The target is a DUF4279 domain-containing protein.

Target sequence: MSMTSYIGLNVELPVREYEEESREKTLYIGQSFSDQGSLEEIQETKFPEKYVYEVTFDWWGLELSQYQDEEMYEENKQALHLLCDQMDAYLRPGEYFYLYTCWIGDESNLIEGEISLPLKDWYREGMELREQTLIRFVKNES

Starting antibody Fv, with its heavy chain (HC) and light chain (LC) each numbered sequentially: VH: QVQLVQSGAEVKKPGASVKVSCKAFGYTFKRYQIHWVRQAPGQGLEWVGWIFPGQNMANYAQKFQGRVTMTRDTSISTAYMELSRLRSDDTAVYYCARDDHPYIKVDIWGQGTMVTVSS VL: DIQMTQSPSSVSASVGDRVTIACRASESVSSYLNWYQQRPGKAPQLLIYAASTLQSGVPSRFSGSGSGTDFTLTINSLQPEDFATYYCQQLAGKSSTFGGGTKLEIK

The predicted pose of the binder on its target:
Amino acid sequence: MSMTSYIGLNVELPVREYEEESREKTLYIGQSFSDQGSLEEIQETKFPEKYVYEVTFDWWGLELSQYQDEEMYEENKQALHLLCDQMDAYLRPGEYFYLYTCWIGDESNLIEGEISLPLKDWYREGMELREQTLIRFVKNES
Amino acid sequence: QVQLVQSGAEVKKPGASVKVSCKAFGYTFKRYQIHWVRQAPGQGLEWVGWIFPGQNMANYAQKFQGRVTMTRDTSISTAYMELSRLRSDDTAVYYCARDDHPYIKVDIWGQGTMVTVSS
Amino acid sequence: DIQMTQSPSSVSASVGDRVTIACRASESVSSYLNWYQQRPGKAPQLLIYAASTLQSGVPSRFSGSGSGTDFTLTINSLQPEDFATYYCQQLAGKSSTFGGGTKLEIK
């Protein structure tokens, strides 16, 4: 079983080719790795935006959960900081991107929650950002 | 080399519990799920559940809800499956197997542990 | 839980034959379906993952196809070592299910 993340925005991103044999702990943003139909399902049911990408860190989705051990939680927190830093370079003030995390195969499930966060300073100690939550990261107007 | 090594055969009476261990070698234990799958003599494969050691999260087949508990000890790279209130139809070989994401391929299997439940 | 119906439950065939085994899911599993070979007294071995991707080291006479609810394993030019039981497994979402198995007997 596997968990992944998707992002949606109205700015086209540079993507790299997926390298199957790489096991580096890196943030990856690209096309769907396992099923193009899953990417299309997310675009149809979760994101109204022009561009949808799959995002992973160490081949796993970007969830913050109270069930994670401390090392996994800290790594996912750092991956989310990296994602937000990368998006900050492409977004203009007032623009945003969506993030959605789910188990692979659950892409058609109903959204369990919606939240909005600032692109910078989004993190609060002990925070949870769970699967099946539609998260909107907004770049401040200032 | 990547491998999974399971605990030895068990003989139990009805009503008892059994705890099978699965020790991982050659990869980062907490980053991969471990599935548990059983096979009664002469029968097919039956999925019991999985544990994700890095999140201490587990999910079980409906049939085993309330009787199975999956745990892990990341300090010794070992997953456990405990089945309680054993019945004679729980007699089976119990396998652990690693799920290799992102491709969702269950490619590395333990050798199996025979659990026999008899009066 | 998603039900997996595997057919036939057994098949007898000769060396050199083409054999086709089917699995049907009670609801869509997209392409998240694996095929396994199990020889007597051994753990299962992965043949195919993601419906159609051949696992490393598996002979090219094995192939998988399908998506959604209907899946097929095909063995071209059956060999004596292919005597075994074959299983499909769905891995969509949080839960998994095996098909009932197909015993392949060589005549």
């Amino acid at each position: 079983m596997s968990m992944t993340s998707y992002i949606g925005l109205n700015v086209e991103l540079p993507v790299r080719e997926y390298e199957e044999e790489s096991r580096e702990k890196t943030l990856y943003i690209g096309q769907s790795f396992s099923d193009q139909g899953s990417l299309e399902e997310i675009q149809e049911t979760k994101f109204p935006e022009k561009y949808v990408y799959e995002v992973t860190f160490d081949w796993w989705g970007l969830e913050l959960s109270q069930y994670q051990d401390e090392e996994m939680y800290e790594e996912n927190k750092q991956a989310l900081h990296l994602l937000c830093d990368q998006m900050d370079a492409y977004l203009r003030p007032g623009e945003y991107f969506y993030l959605y995390t789910c188990w692979i195969g659950d892409e058609s499930n109903l959204i369990e929650g919606e939240i909005s966060l600032p692109l910078k300073d989004w993190y609060r100690e002990g925070m949870e950002l769970r699967e099946q939550t539609l998260i909107r990261f907004v770049k401040n107007e200032s | 080399q990547v491998q999974l090594v399971q605990s030895g055969a068990e003989v139990k009476k009805p009503g008892a519990s059994v705890k099978v261990s699965c020790k991982a070698f050659g990869y980062t234990f907490k980053r991969y799920q471990i599935h548990w799958v059983r096979q009664a003599p002469g029968q097919g494969l039956e999925w019991v559940g999985w544990i994700f050691p890095g999140q201490n999260m587990a999910n079980y087949a409906q049939k085993f809800q309330g009787r199975v508990t999956m745990t892990r000890d990341t300090s010794i790279s070992t997953a456990y499956m405990e089945l309680s209130r054993l019945r004679s139809d729980d007699t089976a070989v119990y396998y652990c197997a690693r799920d290799d994401h992102p491709y969702i391929k269950v490619d590395i299997w333990g050798q199996g542990t025979m659990v026999t439940v008899s009066s | 839980d998603i039900q997996m119906t595997q057919s036939p439950s057994s098949v007898s065939a000769s060396v050199g034959d083409r054999v086709t085994i089917a699995c049907r899911a009670s609801e869509s599993v997209s392409s998240y379906l694996n095929w396994y070979q199990q020889r007597p007294g051994k753990a299962p071995q992965l043949l195919i993952y993601a419906a159609s991707t051949l696992q490393s080291g598996v002979p090219s006479r094995f192939s998988g196809s399908g998506s959604g609810t209907d899946f097929t394993l095909t063995i071209n030019s059956l060999q004596p070592e292919d005597f075994a039981t074959y299983y499909c497994q769905q891995l969509a979402g949080k839960s998994s299910t095996f098909g009932g198995g197909t015993k392949l007997e060589i005549k």

All structures and binding outcomes here are computed predictions rather than measurements.

The first mutant carries LC S30G. In the starting design, LC Ser30 sits in CDR-L1 and only grazes target Asp35. With glycine tried here, modelled binding holds about steady, and the start remains the working design. Glycine is just as marginal a neighbour of Asp35. Elsewhere, HC Phe52 loses its contact with target Met72 and HC Tyr103 its hydrogen bond to target Tyr18, at no evident cost. The serine side chain seems to contribute little.

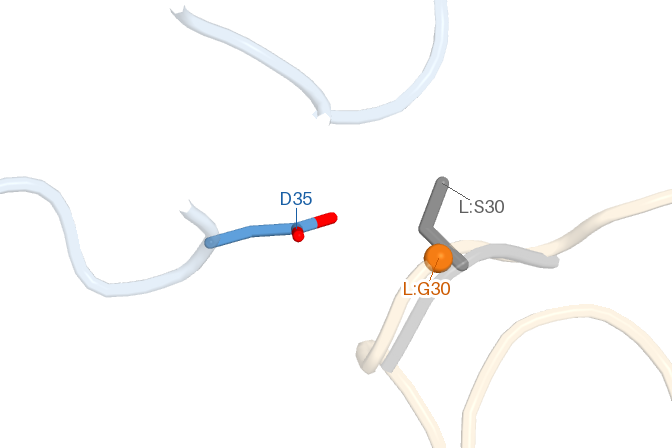
LC S30G beside target Asp35, with the old side chain in gray, the new residue in orange and the target in blue. The close-ups each come from a single predicted structure, whose polar contacts are dashed; only those that persist from model to model count as bonds in the text.

LC K94L changes a CDR-L3 lysine that lies against target Trp103 and forms a salt bridge with target Glu131. With leucine introduced, predicted affinity falls sharply, and the change is set aside. The mutant cannot be placed reliably on the target, so its contacts are unknown. Lysine offers both a hydrocarbon stem for an aromatic ring and a charged tip for a carboxylate. Leucine supplies only the hydrocarbon, which probably leaves this site poorly matched.

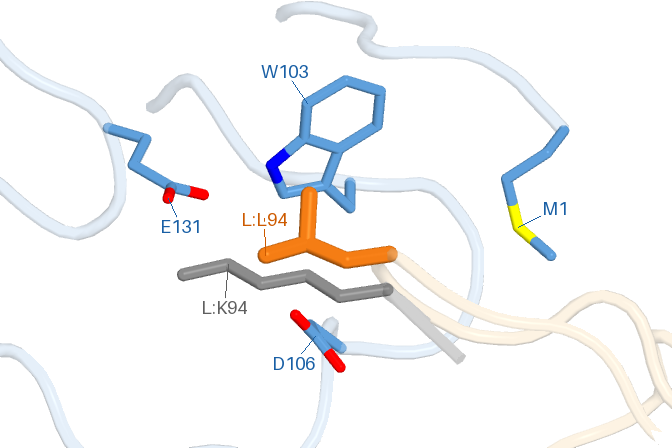
LC K94L with target Met1, Trp103, Asp106 and Glu131.

HC G54S adds a small side chain in CDR-H2, where glycine makes a backbone-to-backbone hydrogen bond with target Asp69. Relative to the working design, computed affinity increases, and this mutant takes its place. Serine keeps the hydrogen bond and also rests against target Met72. Nearby, HC Asn56 gains a backbone hydrogen bond with target Tyr67, and HC Met57 meets the same tyrosine. Serine may fill a small gap while steadying a loop that glycine leaves flexible.

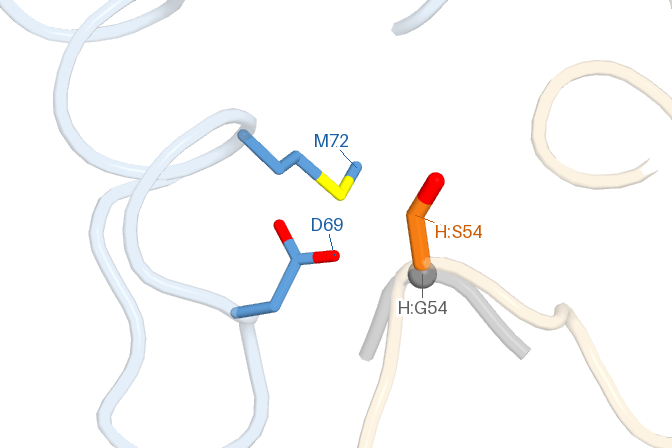
HC G54S with target Asp69 and Met72.

HC K30V replaces a CDR-H1 lysine that forms salt bridges with target Asp69 and Glu71. When valine is tried, modelled binding drops steeply, so the working design keeps lysine. No dependable bound arrangement emerges for the mutant. The likely explanation is that a short, uncharged side chain can neither reach nor balance this acidic patch.

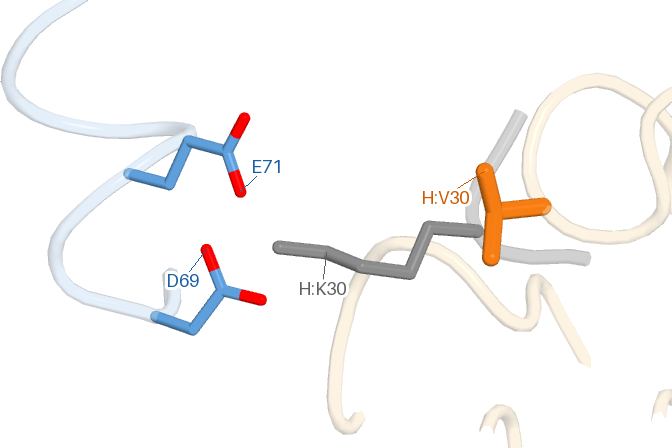
HC K30V with target Asp69 and Glu71.

HC Q33I also lies in CDR-H1. The glutamine hydrogen-bonds to the backbone of target Met1 and touches both Met1 and target Trp60. With isoleucine in place, predicted affinity rises, and the change joins HC G54S in the working design. Isoleucine nestles against target Met1 and Trp103, while HC Gln55 gains a contact with target Met72. Some interactions disappear: HC Trp50 with target Met1, HC Tyr103 with target Tyr18, and the salt bridge from HC Asp100 to target Arg23. A nonpolar side chain between methionine and tryptophan appears to be worth more than these contacts and the glutamine's hydrogen bond.

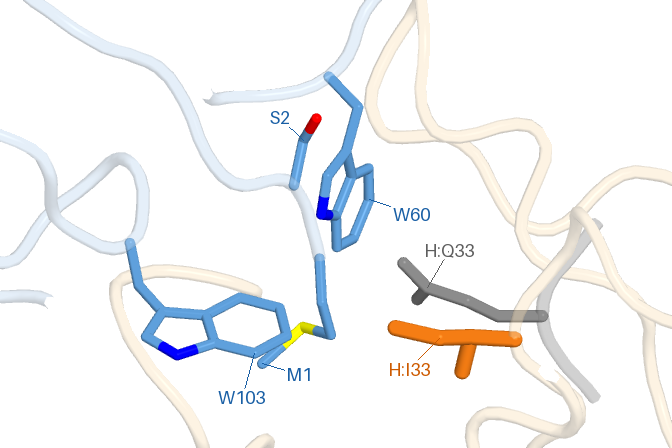
HC Q33I with target Met1, Ser2, Trp60 and Trp103.

HC S54N returns to the serine that bonds to the backbone of target Asp69 and touches target Met72. Following this change, computed affinity decreases against the working design, and serine stays. Asparagine still reaches Met72, but the backbone hydrogen bond is gone, and HC Gln55 and Met57 both lose touch with target Tyr67. HC Trp50 and Tyr103 regain their contacts with target Met1 and Tyr18, respectively, without making up the difference. Taken together, glycine, serine and asparagine suggest room for a small side chain, with a larger one nudging the loop out of position.

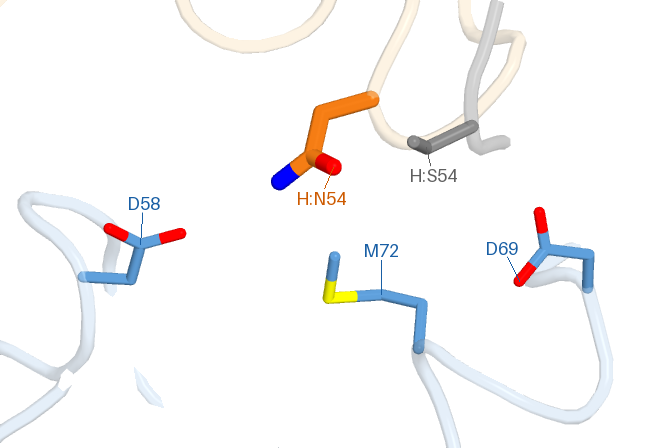
HC S54N with target Asp58, Asp69 and Met72.

LC Y32F removes the hydroxyl from a CDR-L1 tyrosine that hydrogen-bonds to target Ser38 and lies against target Asp35, Ile104 and Gly105. With phenylalanine tried, binding is predicted to stay about level, and the working design retains tyrosine. The new ring keeps the same packing partners and gives up only the hydrogen bond. The ring therefore seems to be the useful part, perhaps because water can satisfy Ser38 equally well.

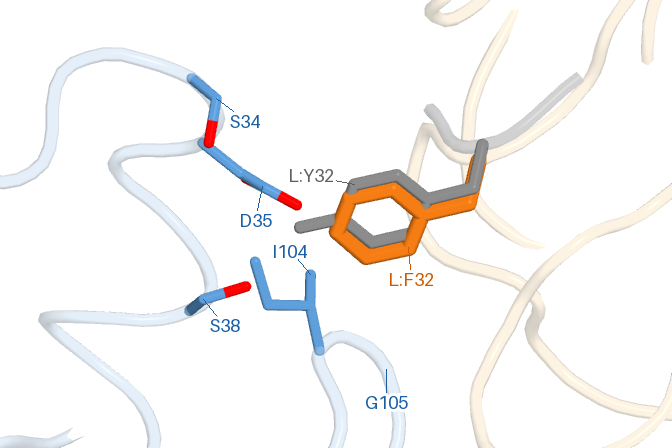
LC Y32F with target Ser34, Asp35, Ser38, Ile104 and Gly105.

HC P102R alters a CDR-H3 proline that sits against target Trp59. Once arginine is introduced, modelled affinity rises, and the working design becomes HC Q33I/G54S/P102R. Arginine also lies against Trp59, and no new salt bridge appears, so the contacts alone do not explain the gain. A positive charge may suit the tryptophan's ring and this generally acidic target, or removing proline may relax the loop, but both ideas are conjecture.

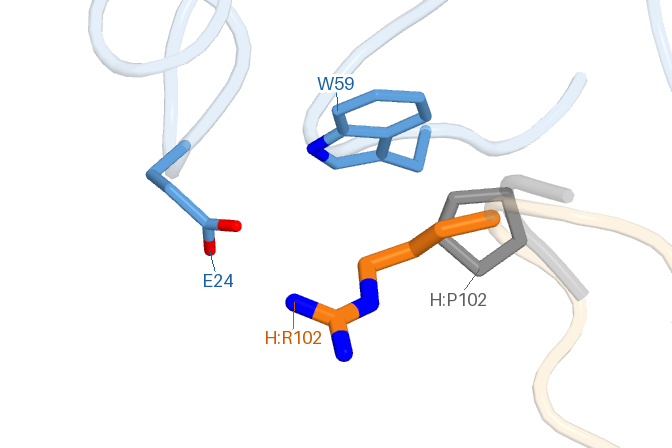
HC P102R with target Glu24 and Trp59.

HC Q55Y puts an aromatic ring in CDR-H2, where glutamine touches target Tyr67, Gln68 and Met72. With the working design as reference, predicted affinity is roughly maintained, and the change is not carried forward. Tyrosine hydrogen-bonds to target Trp60, Glu63 and Gln68 and fits against those residues and Met72, though no longer against Tyr67. HC Tyr103 also picks up a contact with target Glu20. A richer set of contacts need not be an advantage: the new hydrogen bonds may only repay the cost of stripping water from the polar groups involved.

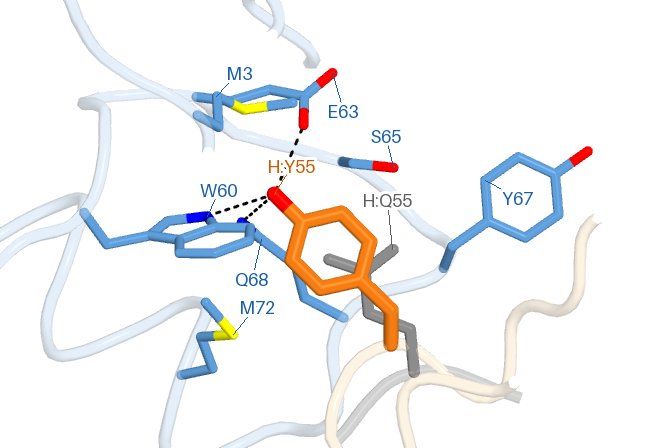
HC Q55Y among target residues including Trp60, Glu63, Tyr67, Gln68 and Met72.

HC I33M exchanges the branched isoleucine next to target Met1 and Trp103 for a more flexible side chain. When methionine is tried, computed binding holds about steady, so isoleucine remains. Methionine touches the same target residues, and HC Asn56 forms a backbone hydrogen bond with target Tyr67. Since isoleucine outranks glutamine and methionine matches isoleucine, nonpolar character probably matters more here than exact shape.

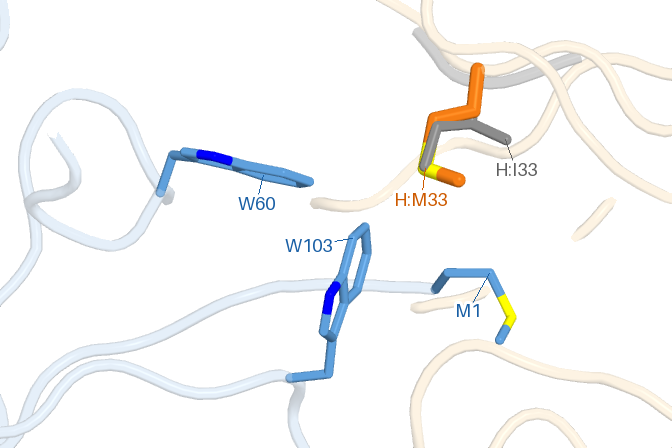
HC I33M with target Met1, Trp60 and Trp103.

LC S96W enlarges a CDR-L3 serine that makes only glancing contact with target Met1. With tryptophan introduced, predicted affinity falls a long way, and the working design is unchanged. The modelled complex is too uncertain for its contacts to be read. Target Met1 is already surrounded by residues from both antibody chains, so a bulky ring plausibly crowds it out. Light contact does not necessarily mean that there is space to fill.

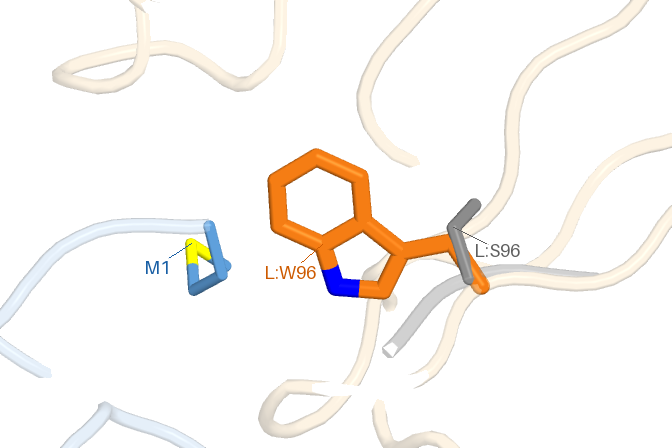
LC S96W beside target Met1.

HC D99W replaces a CDR-H3 aspartate that touches target Met1 and hydrogen-bonds to its backbone. Compared with the working design, computed affinity decreases greatly, and aspartate is kept. Tryptophan still makes both kinds of contact with Met1, but its neighbours suffer: HC Ile33 loses Met1, and HC His101 and HC Ile104 both lose their packing with target Ser2. A backbone hydrogen bond gained between HC Asn56 and target Tyr67 does not compensate. The large ring probably disturbs the seating of the target's first residues, and the lost negative charge may also matter so close to the amino terminus.

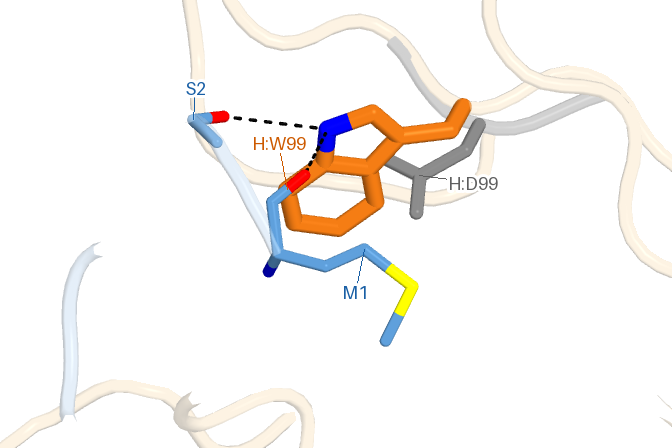
HC D99W with target Met1 and Ser2.

HC M57V shortens a CDR-H2 methionine that leans on target Tyr67. With valine tried, modelled binding is about the same, and methionine stays in the working design. Valine still reaches Tyr67, which suggests that a smaller nonpolar side chain is enough. A close approach between the positive charges of HC Arg31 and target Lys25 also disappears, without any clear benefit.

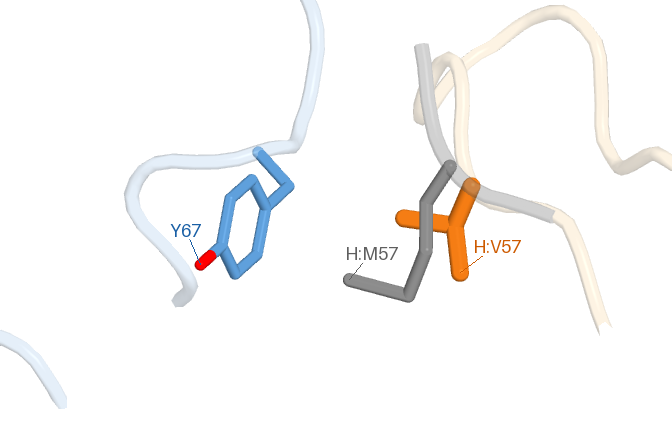
HC M57V beside target Tyr67.

LC S95K places a long, charged side chain in CDR-L3, where serine just brushes target Met1. With lysine introduced, predicted affinity hardly moves, and the change is not adopted. Lysine likewise only skims Met1, while HC Ile33 loses its contact with that residue. The new charge finds no partner on the target and may simply point into solvent.

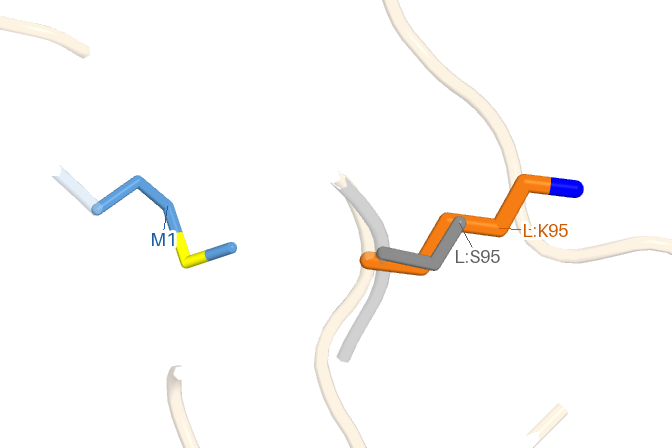
LC S95K beside target Met1.

The best design overall is HC Q33I/G54S/P102R, with the light chain unchanged. It is predicted to bind far better than the start, and its interface is modelled with confidence.

Final sequence: VH: QVQLVQSGAEVKKPGASVKVSCKAFGYTFKRYIIHWVRQAPGQGLEWVGWIFPSQNMANYAQKFQGRVTMTRDTSISTAYMELSRLRSDDTAVYYCARDDHRYIKVDIWGQGTMVTVSS VL: DIQMTQSPSSVSASVGDRVTIACRASESVSSYLNWYQQRPGKAPQLLIYAASTLQSGVPSRFSGSGSGTDFTLTINSLQPEDFATYYCQQLAGKSSTFGGGTKLEIK

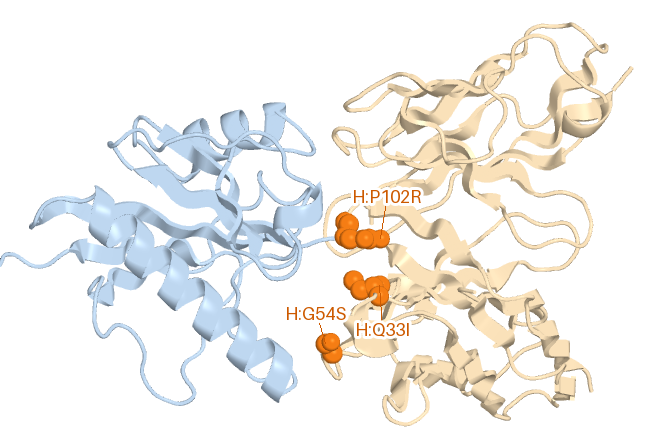
The whole final complex, with the target in pale blue, the binder in pale orange and the side chains of HC Q33I/G54S/P102R as orange spheres.

The predictions favor a binder that closely surrounds target Met1 and covers neighbouring Trp103. HC position 33 does best with a nonpolar side chain such as isoleucine or methionine, alongside HC His35, HC Trp50 and LC Leu91, while HC Asp99 bonds to the Met1 backbone. They also favor positive charges opposite the target's acidic residues: HC Lys30 with Asp69 and Glu71, HC Arg31 with Glu71 and Glu75, and LC Lys94 with Glu131. Serine is the preferred residue of those tried at HC position 54, where it preserves the backbone bond to target Asp69, and arginine is preferred to proline at HC position 102, against target Trp59.

There is more latitude elsewhere. Predicted binding is similar with tyrosine or phenylalanine at LC position 32, glutamine or tyrosine at HC position 55, and methionine or valine at HC position 57, and the peripheral LC positions 30 and 95 tolerate the changes tried. What the predictions disfavor is trading the salt-bridging lysines for nonpolar residues, enlarging HC Ser54 to asparagine, and putting tryptophan next to target Met1 at HC position 99 or LC position 96.